Scientist: The target is a TIGR01244 family phosphatase: MDIRKLDDTLSVSPQVTPADVEQIAKAGFRTLISNRPEGEGADQPATDELADAARKHGLDWVYMPVAPGNITDADIANFRQFLESAAGPALAFCRTGTRCTKLWAFSNAQRGDIDALLRTAGAAGYDLTDQRERMVGLANTR

The starting nanobody, numbered sequentially along its chain, is: EVQLVESGGGVVQPGGSLRLSCVASRIIVSLNAMAWYRQTPGNQRDWLATISSQGRLKYADSVKGRFTVSRDNAKNTVYLQMNSLRPEDTALYYCRDLSRNYWGQGTLVTVSS

This is the structural model for those sequences.
């Protein structure tokens, strides 16, 4: 289990297993978010099995799938709005944590310092420097 | 298909109360994070309150202490109890499933003399 903190509200991780969920709850997270579509990989745990484990251990479960290589503006808006309204710290996962980290960076681009967002992602192990132009674009729109 | 149907809106005097209802079909409100939003003409929808699947509550500062979100799992319904209503609370009120971005049609609340 490989939890990587991005800020006070969100941490990210590669794929988690049902066995990891008890430790996630004990670490103080209130929400477990999957950004990974069901059936993406042969060794991927079933979404319902993770949801059941999350609920059993008192975590809110959120399924918010995002296609690899195609994070839309709607995906970003939904993720940002969820984080703004969520009650307590959340852990988001996908296959490697990269999509989750991109969603976080894009969600914060309008209000945040883009260089600081890229440095934070890099410190967590996610090199998002190739996403700078998109983040600038998001910062310049409403 | 998932449907969220809001009701309970109406005209009320300042200081009054209303209870809004959001009846869901094809989702289970106790298994999803559910939220209330409102919108005035020409503006974005503003988040007001969330009830998580585990019953955790969060409120926007503008409504904290005046509004209460709750649910009735047997009726698959989420409620927004609005007390001490003010003219600035006049808006179209929406229920939302936060995880899959499902919205209701909205119910209008008008606070005026």
């Amino acid at each position: 289990m490989d939890i990587r903190k991005l800020d006070d509200t969100l941490s990210v991780s590669p794929q988690v297993t049902p066995a990891d969920v008890e430790q996630i709850a004990k670490a103080g997270f209130r929400t477990l978010i999957s950004n990974r579509p069901e059936g993406e990989g042969a060794d991927q745990p079933a979404t319902d099995e993770l949801a059941d484990a999350a609920r059993k251990h008192g975590l809110d479960w959120v399924y918010m799938p995002v296609a690899p290589g195609n994070i839309t503006d709607a995906d970003i808006a939904n993720f940002r709005q969820f984080l703004e309204s969520a009650a307590g710290p959340a852990l988001a996962f996908c296959r490697t944590g990269t999509r989750c980290t991109k969603l976080w960076a894009f969600s914060n681009a309008q209000r945040g310092d883009i260089d600081a967002l890229l440095r934070t992602a890099g410190a967590a192990g996610y090199d998002l420097t190739d996403q700078r132009e998109r983040m600038v674009g998001l910062a310049n729109t409403r | 298909e998932v449907q969220l149907v809001e009701s309970g809106g109406g005209v009320v005097q300042p200081g009054g109360s209303l209870r809004l209802s959001c009846v869901a079909s094809r989702i289970i409100v106790s298994l999803n994070a559910m939220a209330w939003y409102r919108q005035t003409p020409g503006n974005q929808r503003d988040w007001l309150a969330t009830i998580s699947s585990q019953g955790r509550l969060k409120y926007a500062d503008s409504v904290k202490g005046r509004f209460t979100v709750s649910r009735d799992n047997a009726k698959n319904t989420v409620y927004l109890q609005m007390n001490s209503l003010r003219p600035e609370d006049t808006a179209l009120y929406y229920c939302r499933d936060l995880s899959r971005n499902y919205w209701g049609q909205g119910t209008l609340v008008t606070v005026s003399s």

All structures and changes in binding discussed here are computed predictions, unconfirmed by measurement.

Is binding worse or better with the binder substitutions Q54N, R56H and S99F?

Colleague: Far worse, by prediction. In the starting CDR2, Q54 lies against target G58, L59 and D60, hydrogen-bonding to the latter two, and R56 forms a salt bridge with target D60. Binder S99 in CDR3 makes only slight contact. The variant cannot be placed reliably, perhaps because CDR2 loses its hold, but no single substitution can be blamed. The starting design remains the incumbent.

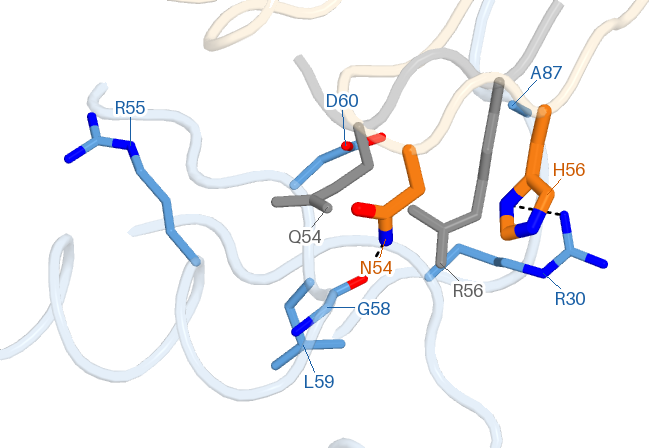
Q54N and R56H near target R30, G58, L59 and D60, with old side chains gray, new ones orange and target residues blue. Each close-up shows one of several predicted models, with close polar atoms joined by dashes; a bond that most other predictions lack is treated as absent in the text.

Scientist: Is complex formation favoured or disfavoured by L31D with S99N?

Colleague: Favoured, in the model. In CDR1, L31 rests against target R55, whereas D31 has no consistent partner. Binder N99 grazes the target strand at W61, V62 and Y63, and binder S52 stops packing against target D60. These contacts don't explain the gain. Both substitutions are carried forward.

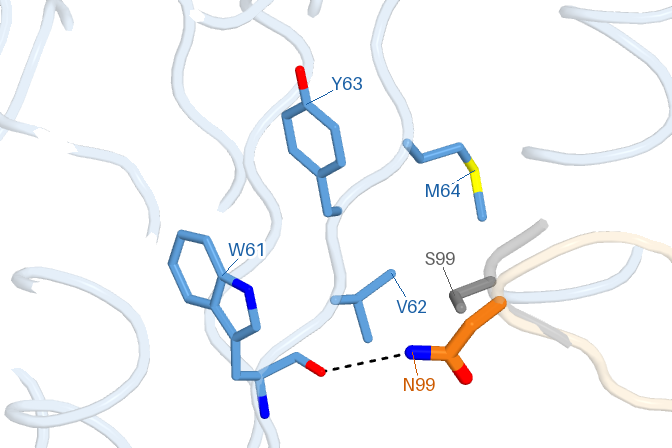
S99N beside target W61, V62, Y63 and M64.

Scientist: Is binding lost when that incumbent takes N32Y and Q54E?

Colleague: Yes, predicted binding declines sharply, so neither is kept. Binder N32 has no regular contact, while Q54 hydrogen-bonds to target L59 and D60. No dependable complex emerges. A carboxylate near target D60 or added bulk in CDR1 could be awkward in this combination, but the step doesn't separate them.

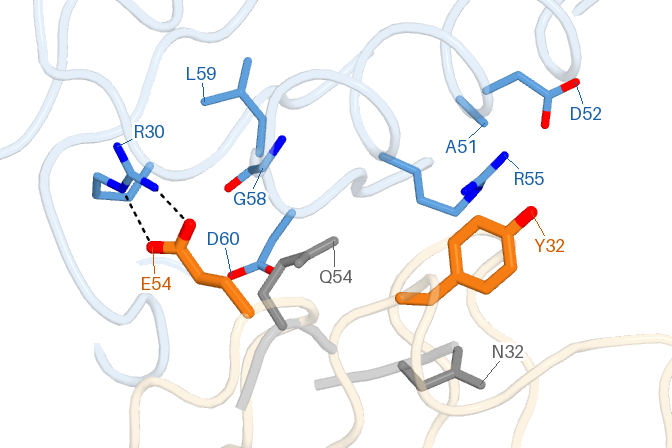
Q54E and N32Y near target R55, G58, L59 and D60.

Scientist: Is binding worse or better with Q54S alone?

Colleague: It is computed to be far worse, and Q54 stays. The variant has no trustworthy placement. Serine is polar too, but probably too short to reproduce glutamine's packing against the target loop at G58 and L59.

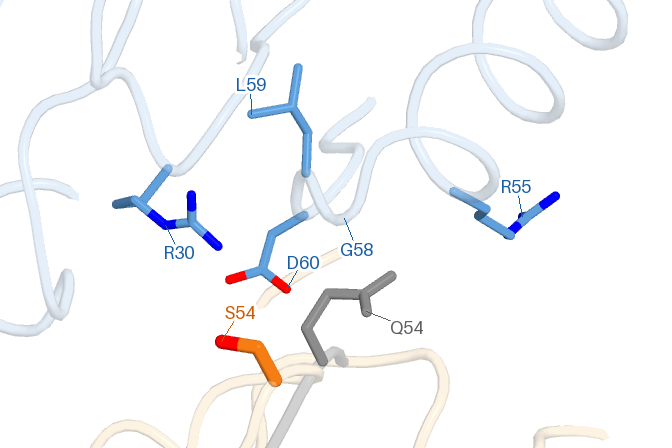
Q54S beside target G58, L59 and D60.

Scientist: Do S52I, L57T and L98S favour or disfavour the complex?

Colleague: They are predicted to disfavour it, so the incumbent stands. Beforehand, binder S52 hydrogen-bonds to target D60, L57 skims target A87, and L98 leans on target F82. The variant docks differently: I52 meets target E38, S98 hydrogen-bonds to target D48, and T57 has no lasting contact. Removing a hydroxyl and a hydrophobic contact together may undermine the original arrangement.

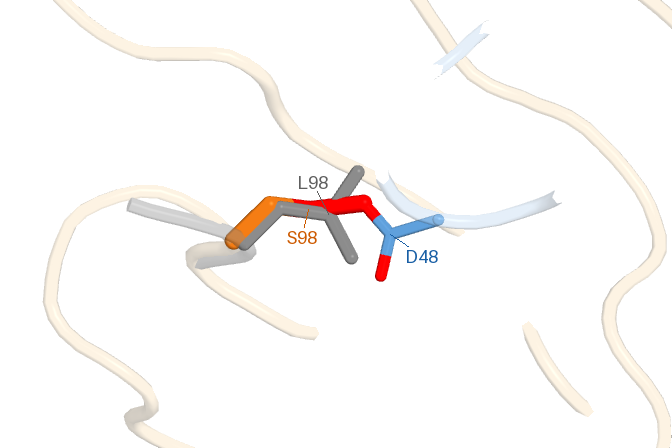
L98S near target D48, with the old binder laid onto the new pose.

Scientist: Is binding lost with N32Y and R56Y?

Colleague: No, it's roughly preserved in the prediction. Binder Y32 only brushes target R55 and D60. Y56 still lies against target R30, giving up arginine's salt bridge to target D60 but also removing a positive charge beside R30, effects that may cancel. The binder shifts, and its S52 and Q54 lose their hydrogen bonds to target D60 and L59, respectively. The incumbent is unchanged.

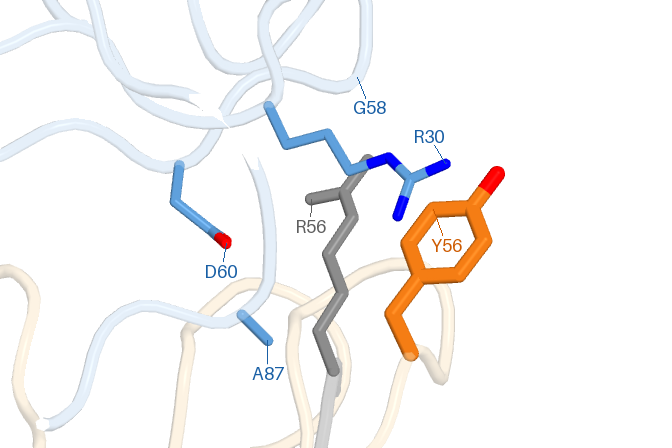
R56Y among target R30, G58, D60 and A87.

Scientist: Is binding worse or better with Q54E, R56Y and N101G?

Colleague: Far better, as modelled, and all three are carried forward. Binder E54 keeps only the packing against target G58, Y56 rests on target R30, and G101 gives up asparagine's hydrogen bond to target N78. The binder shifts: its A33 now meets target D60, while framework Y37 and Q44 hydrogen-bond to the target's Q81 backbone and R80, respectively. Some contacts go, including the bond from binder R96 to target Q81.

The gain may come from this reseating. Q54E and R56Y each appear in earlier steps without a gain, so context seems to matter, though nothing isolates N101G as the cause.

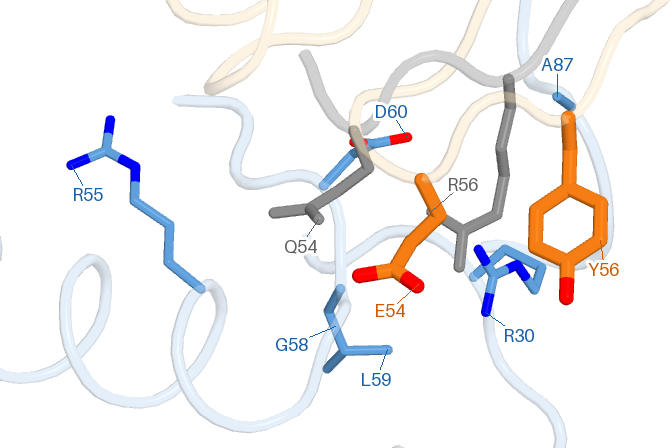
R56Y and Q54E near target R30, G58, L59 and D60.

Scientist: Is complex formation favoured or disfavoured by Y56S, K58R and R100P?

Colleague: Strongly disfavoured, by prediction, and the set is dropped. In the incumbent, Y56 contacts target R30, K58 hydrogen-bonds to the target backbone at E84 and A86, and R100 lies against target Y63. The variant finds no convincing fit. Losing a ring, reshaping a charged tip and constraining CDR3 with proline could each contribute.

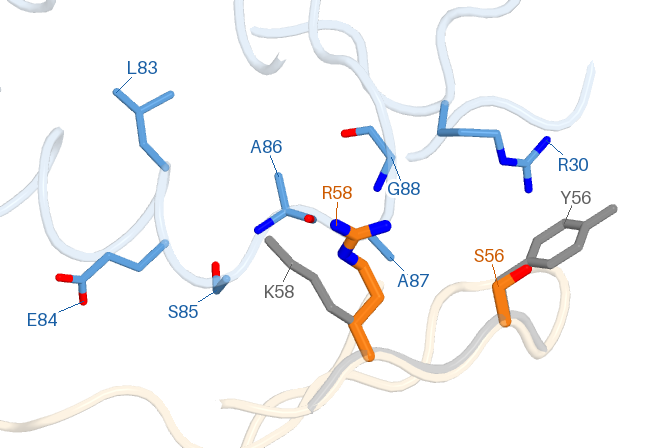
K58R and Y56S laid onto the earlier pose, near target R30, E84, A86 and A87.

Scientist: Is binding lost with E54S and L98F?

Colleague: Yes, modelled binding declines steeply, so the incumbent holds. Binder S54 trades packing at target G58 for hydrogen bonds to D60. F98 touches target F82 as leucine does, adding Q81 and a backbone hydrogen bond to N78. But the binder shifts, and despite other new contacts it loses those gained by its A33, Y37 and Q44. Local gains apparently fail to compensate for the altered seating.

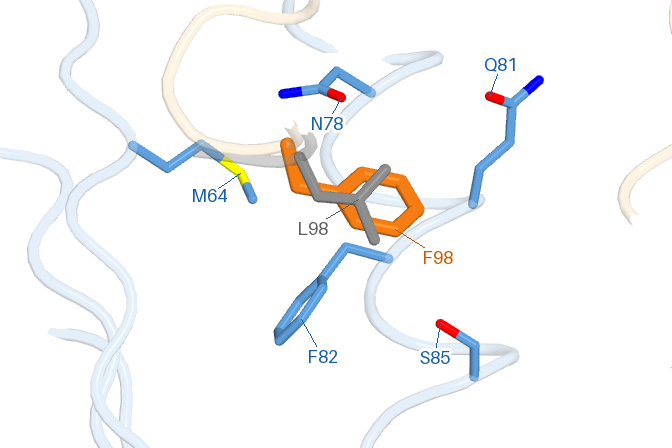
L98F near target N78, Q81 and F82, with the old binder laid onto the new pose.

Scientist: Is binding worse or better with A33K and S52Q?

Colleague: The prediction is far worse, and neither is kept. Binder A33 sits against target D60, with binder S52 just within reach. Lysine might seem a natural partner for aspartate, but no reliable complex forms in the model. There may be too little room for longer side chains.

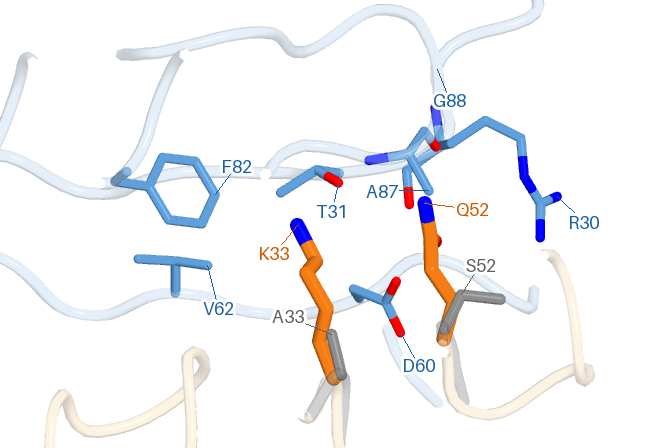
A33K and S52Q laid onto the earlier pose, near target D60, V62, F82 and A87.

Scientist: Do A33V and R100N favour or disfavour the complex?

Colleague: They heavily disfavour it in the calculation and are discarded. The variant's placement is uncertain. Branched valine may crowd target D60 where alanine fits, or asparagine may fall short of target Y63, which the long arginine reaches.

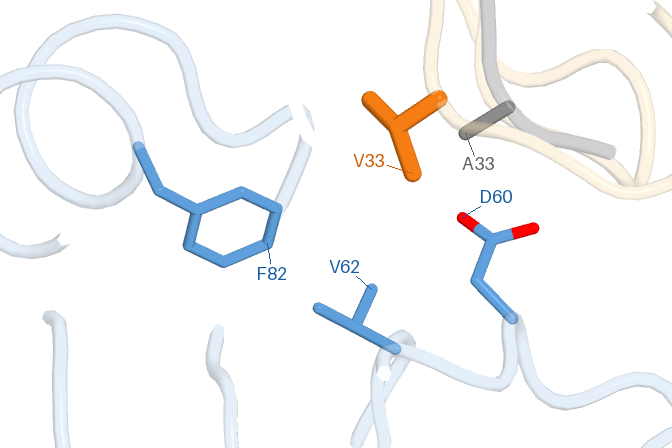
A33V beside target D60, V62 and F82.

Scientist: Is binding lost with D31W?

Colleague: Yes, predicted binding falls greatly, so D31 stays. That aspartate only grazes target R55, yet tryptophan leaves the binder without a credible position. Bulk or lost charge may matter, but so slight a contact doesn't explain the size of the effect.

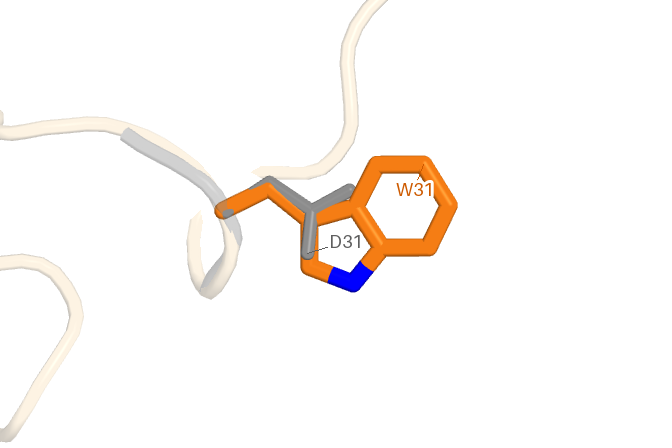
D31W laid onto the earlier pose, with no target residue close enough to draw.

Scientist: Is binding worse or better with D31G and L98I?

Colleague: Far worse in the model, leaving the incumbent in place. Binder D31 is near target R55 and L98 contacts target F82, while their replacements cannot be located with confidence. Glycine could loosen CDR1, and isoleucine's branching near the backbone could disturb CDR3.

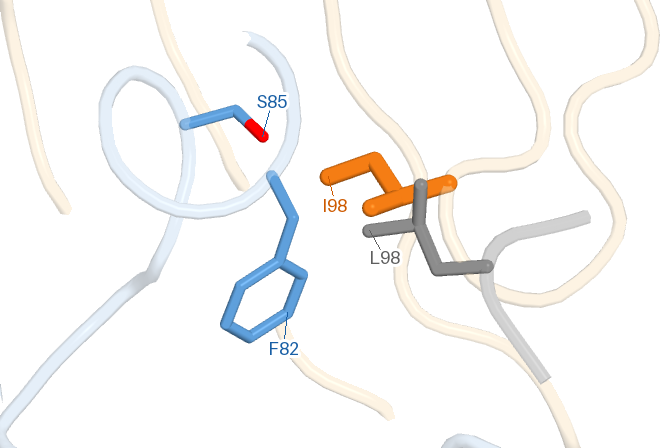
L98I beside target F82 and S85.

Scientist: Is complex formation favoured or disfavoured by S52G with S53R?

Colleague: It is predicted to be strongly disfavoured, so both serines stay. Binder S52 makes little contact, but S53 hydrogen-bonds to target D60 through both backbone and side chain. The variant has no clear docking. Arginine offers a complementary charge, yet probably cannot match that short-range geometry, and glycine may also loosen the loop.

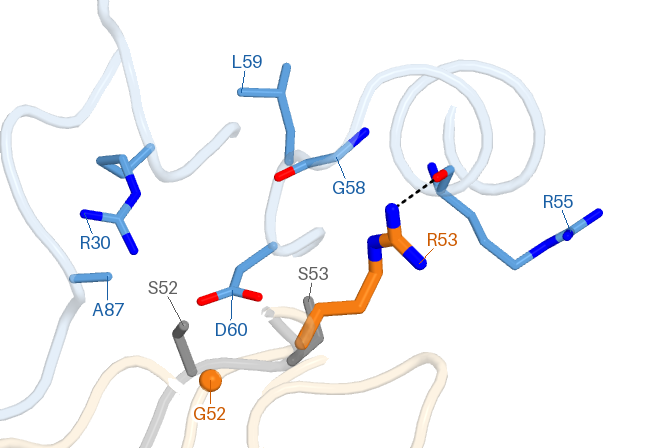
S53R and S52G near target R55, G58, L59 and D60.

Scientist: Is binding lost with D31E, S53I and Y56V?

Colleague: Yes, computed binding drops sharply, and none is retained. Binder E31 conserves the charge, but I53 lacks the hydroxyl that bonds to target D60, and V56 lacks the ring that meets target R30. Those losses are plausible causes, although there is no dependable structure to check.

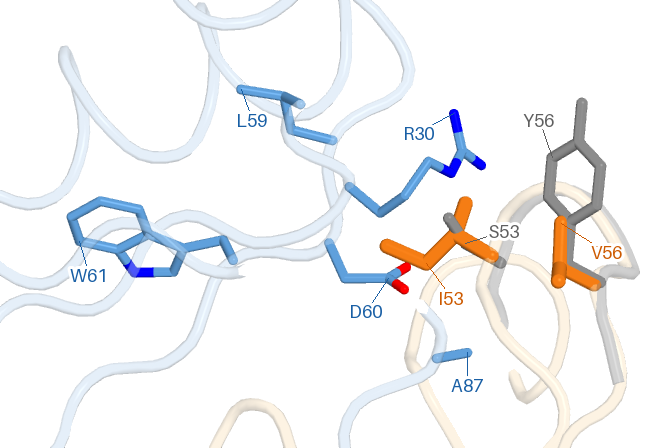
S53I and Y56V laid onto the earlier pose, near target R30, D60 and W61.

Scientist: Is binding worse or better with A33S, S53T and R96I?

Colleague: It is expected to be far worse, so the incumbent continues. Binder A33 and S53 both contact target D60, where even modest enlargement may crowd the fit, and isoleucine cannot replace R96's hydrogen bond to target N78. The variant's position is unresolved, as is each substitution's share.

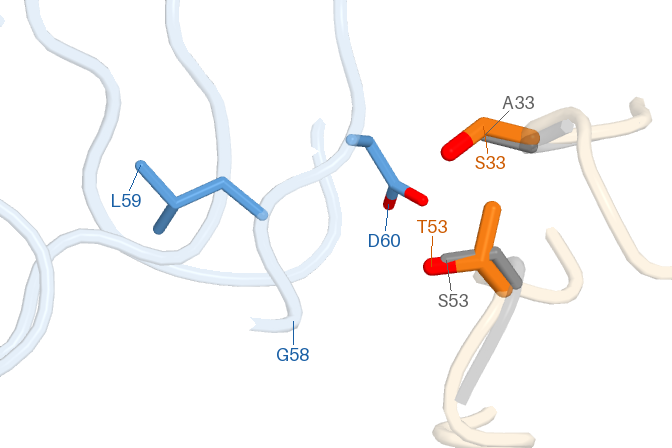
S53T and A33S laid onto the earlier pose, near target G58, L59 and D60.

Scientist: Does L98A favour or disfavour the complex?

Colleague: It favours it, by prediction, and is carried forward. Binder L98 presses against target F82, whereas alanine only brushes target W61, V62 and F82. Binder R96 now packs against F82 and regains its hydrogen bond to target Q81. The smaller residue probably helps by making room for that arginine.

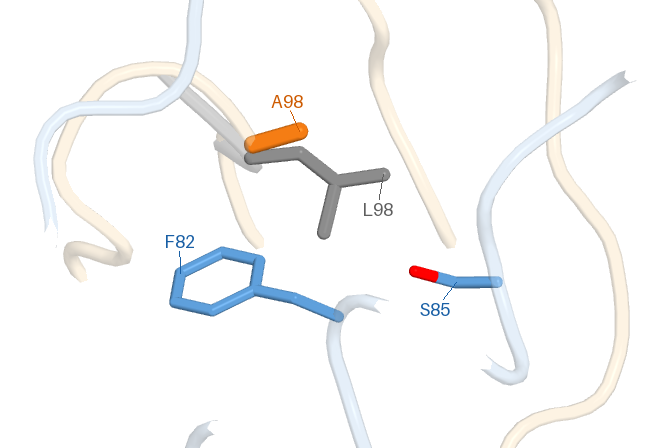
L98A beside target F82 and S85.

Scientist: Is binding lost with S52G, Y56R and G101R?

Colleague: Yes, modelled binding declines severely, and the set is dropped. Binder S52 and G101 make only glancing contacts, while Y56 rests on target R30. No reliable arrangement emerges. R56 would restore a like charge beside target R30, R101 might crowd target F82, and G52 could add flexibility.

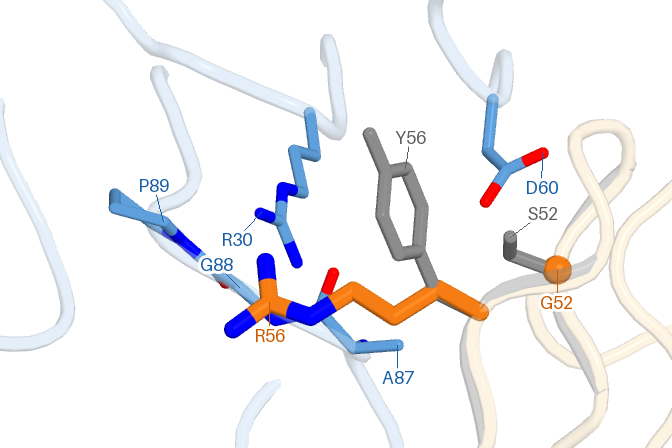
Y56R and S52G laid onto the earlier pose, near target R30, D60 and A87.

Scientist: Which design comes out best overall?

Colleague: The one carrying L31D, Q54E, R56Y, L98A, S99N and N101G. It is predicted to bind far better than the start, with a confidently modelled interface.

Its sequence is: EVQLVESGGGVVQPGGSLRLSCVASRIIVSDNAMAWYRQTPGNQRDWLATISSEGYLKYADSVKGRFTVSRDNAKNTVYLQMNSLRPEDTALYYCRDANRGYWGQGTLVTVSS

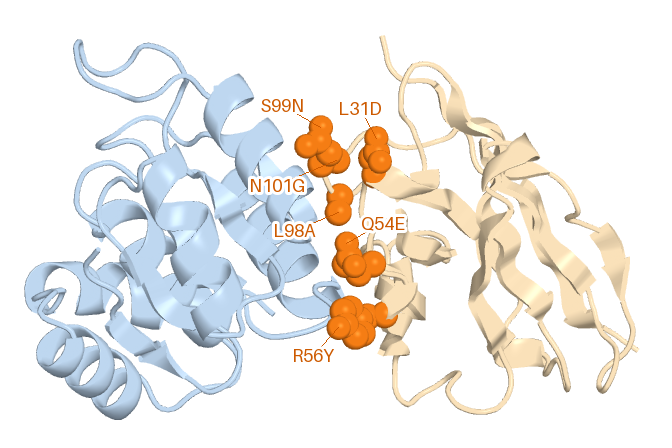
The final complex, with the target pale blue, the binder pale orange and side chains that differ from the start as orange spheres.

Scientist: What does this target want from a binder?

Colleague: The predictions favour small binder residues around target D60, with A33 packing and S53 hydrogen-bonding. Nearby, they favour an uncharged aromatic Y56 against target R30, E54 reaching target G58, and acidic D31 against target R55. Along the target strand, binder N99 hydrogen-bonds to the backbone of W61 and Y63, and the long binder R100 lies against Y63.

At the target helix, they favour binder R96 bonding to N78 and Q81 and covering F82, with small binder residues at 98 and 101. Framework Y37 and W47 add aromatic packing, while binder T50 and K58 hydrogen-bond to the target backbone from E84 to A86.

They argue most directly against serine at binder position 54 and tryptophan at 31. Larger residues at 33, 52 and 53 also look risky, though that evidence comes from combined substitutions. Overall, the predictions favour side chains that let the whole binder seat well, even when they make fewer contacts themselves.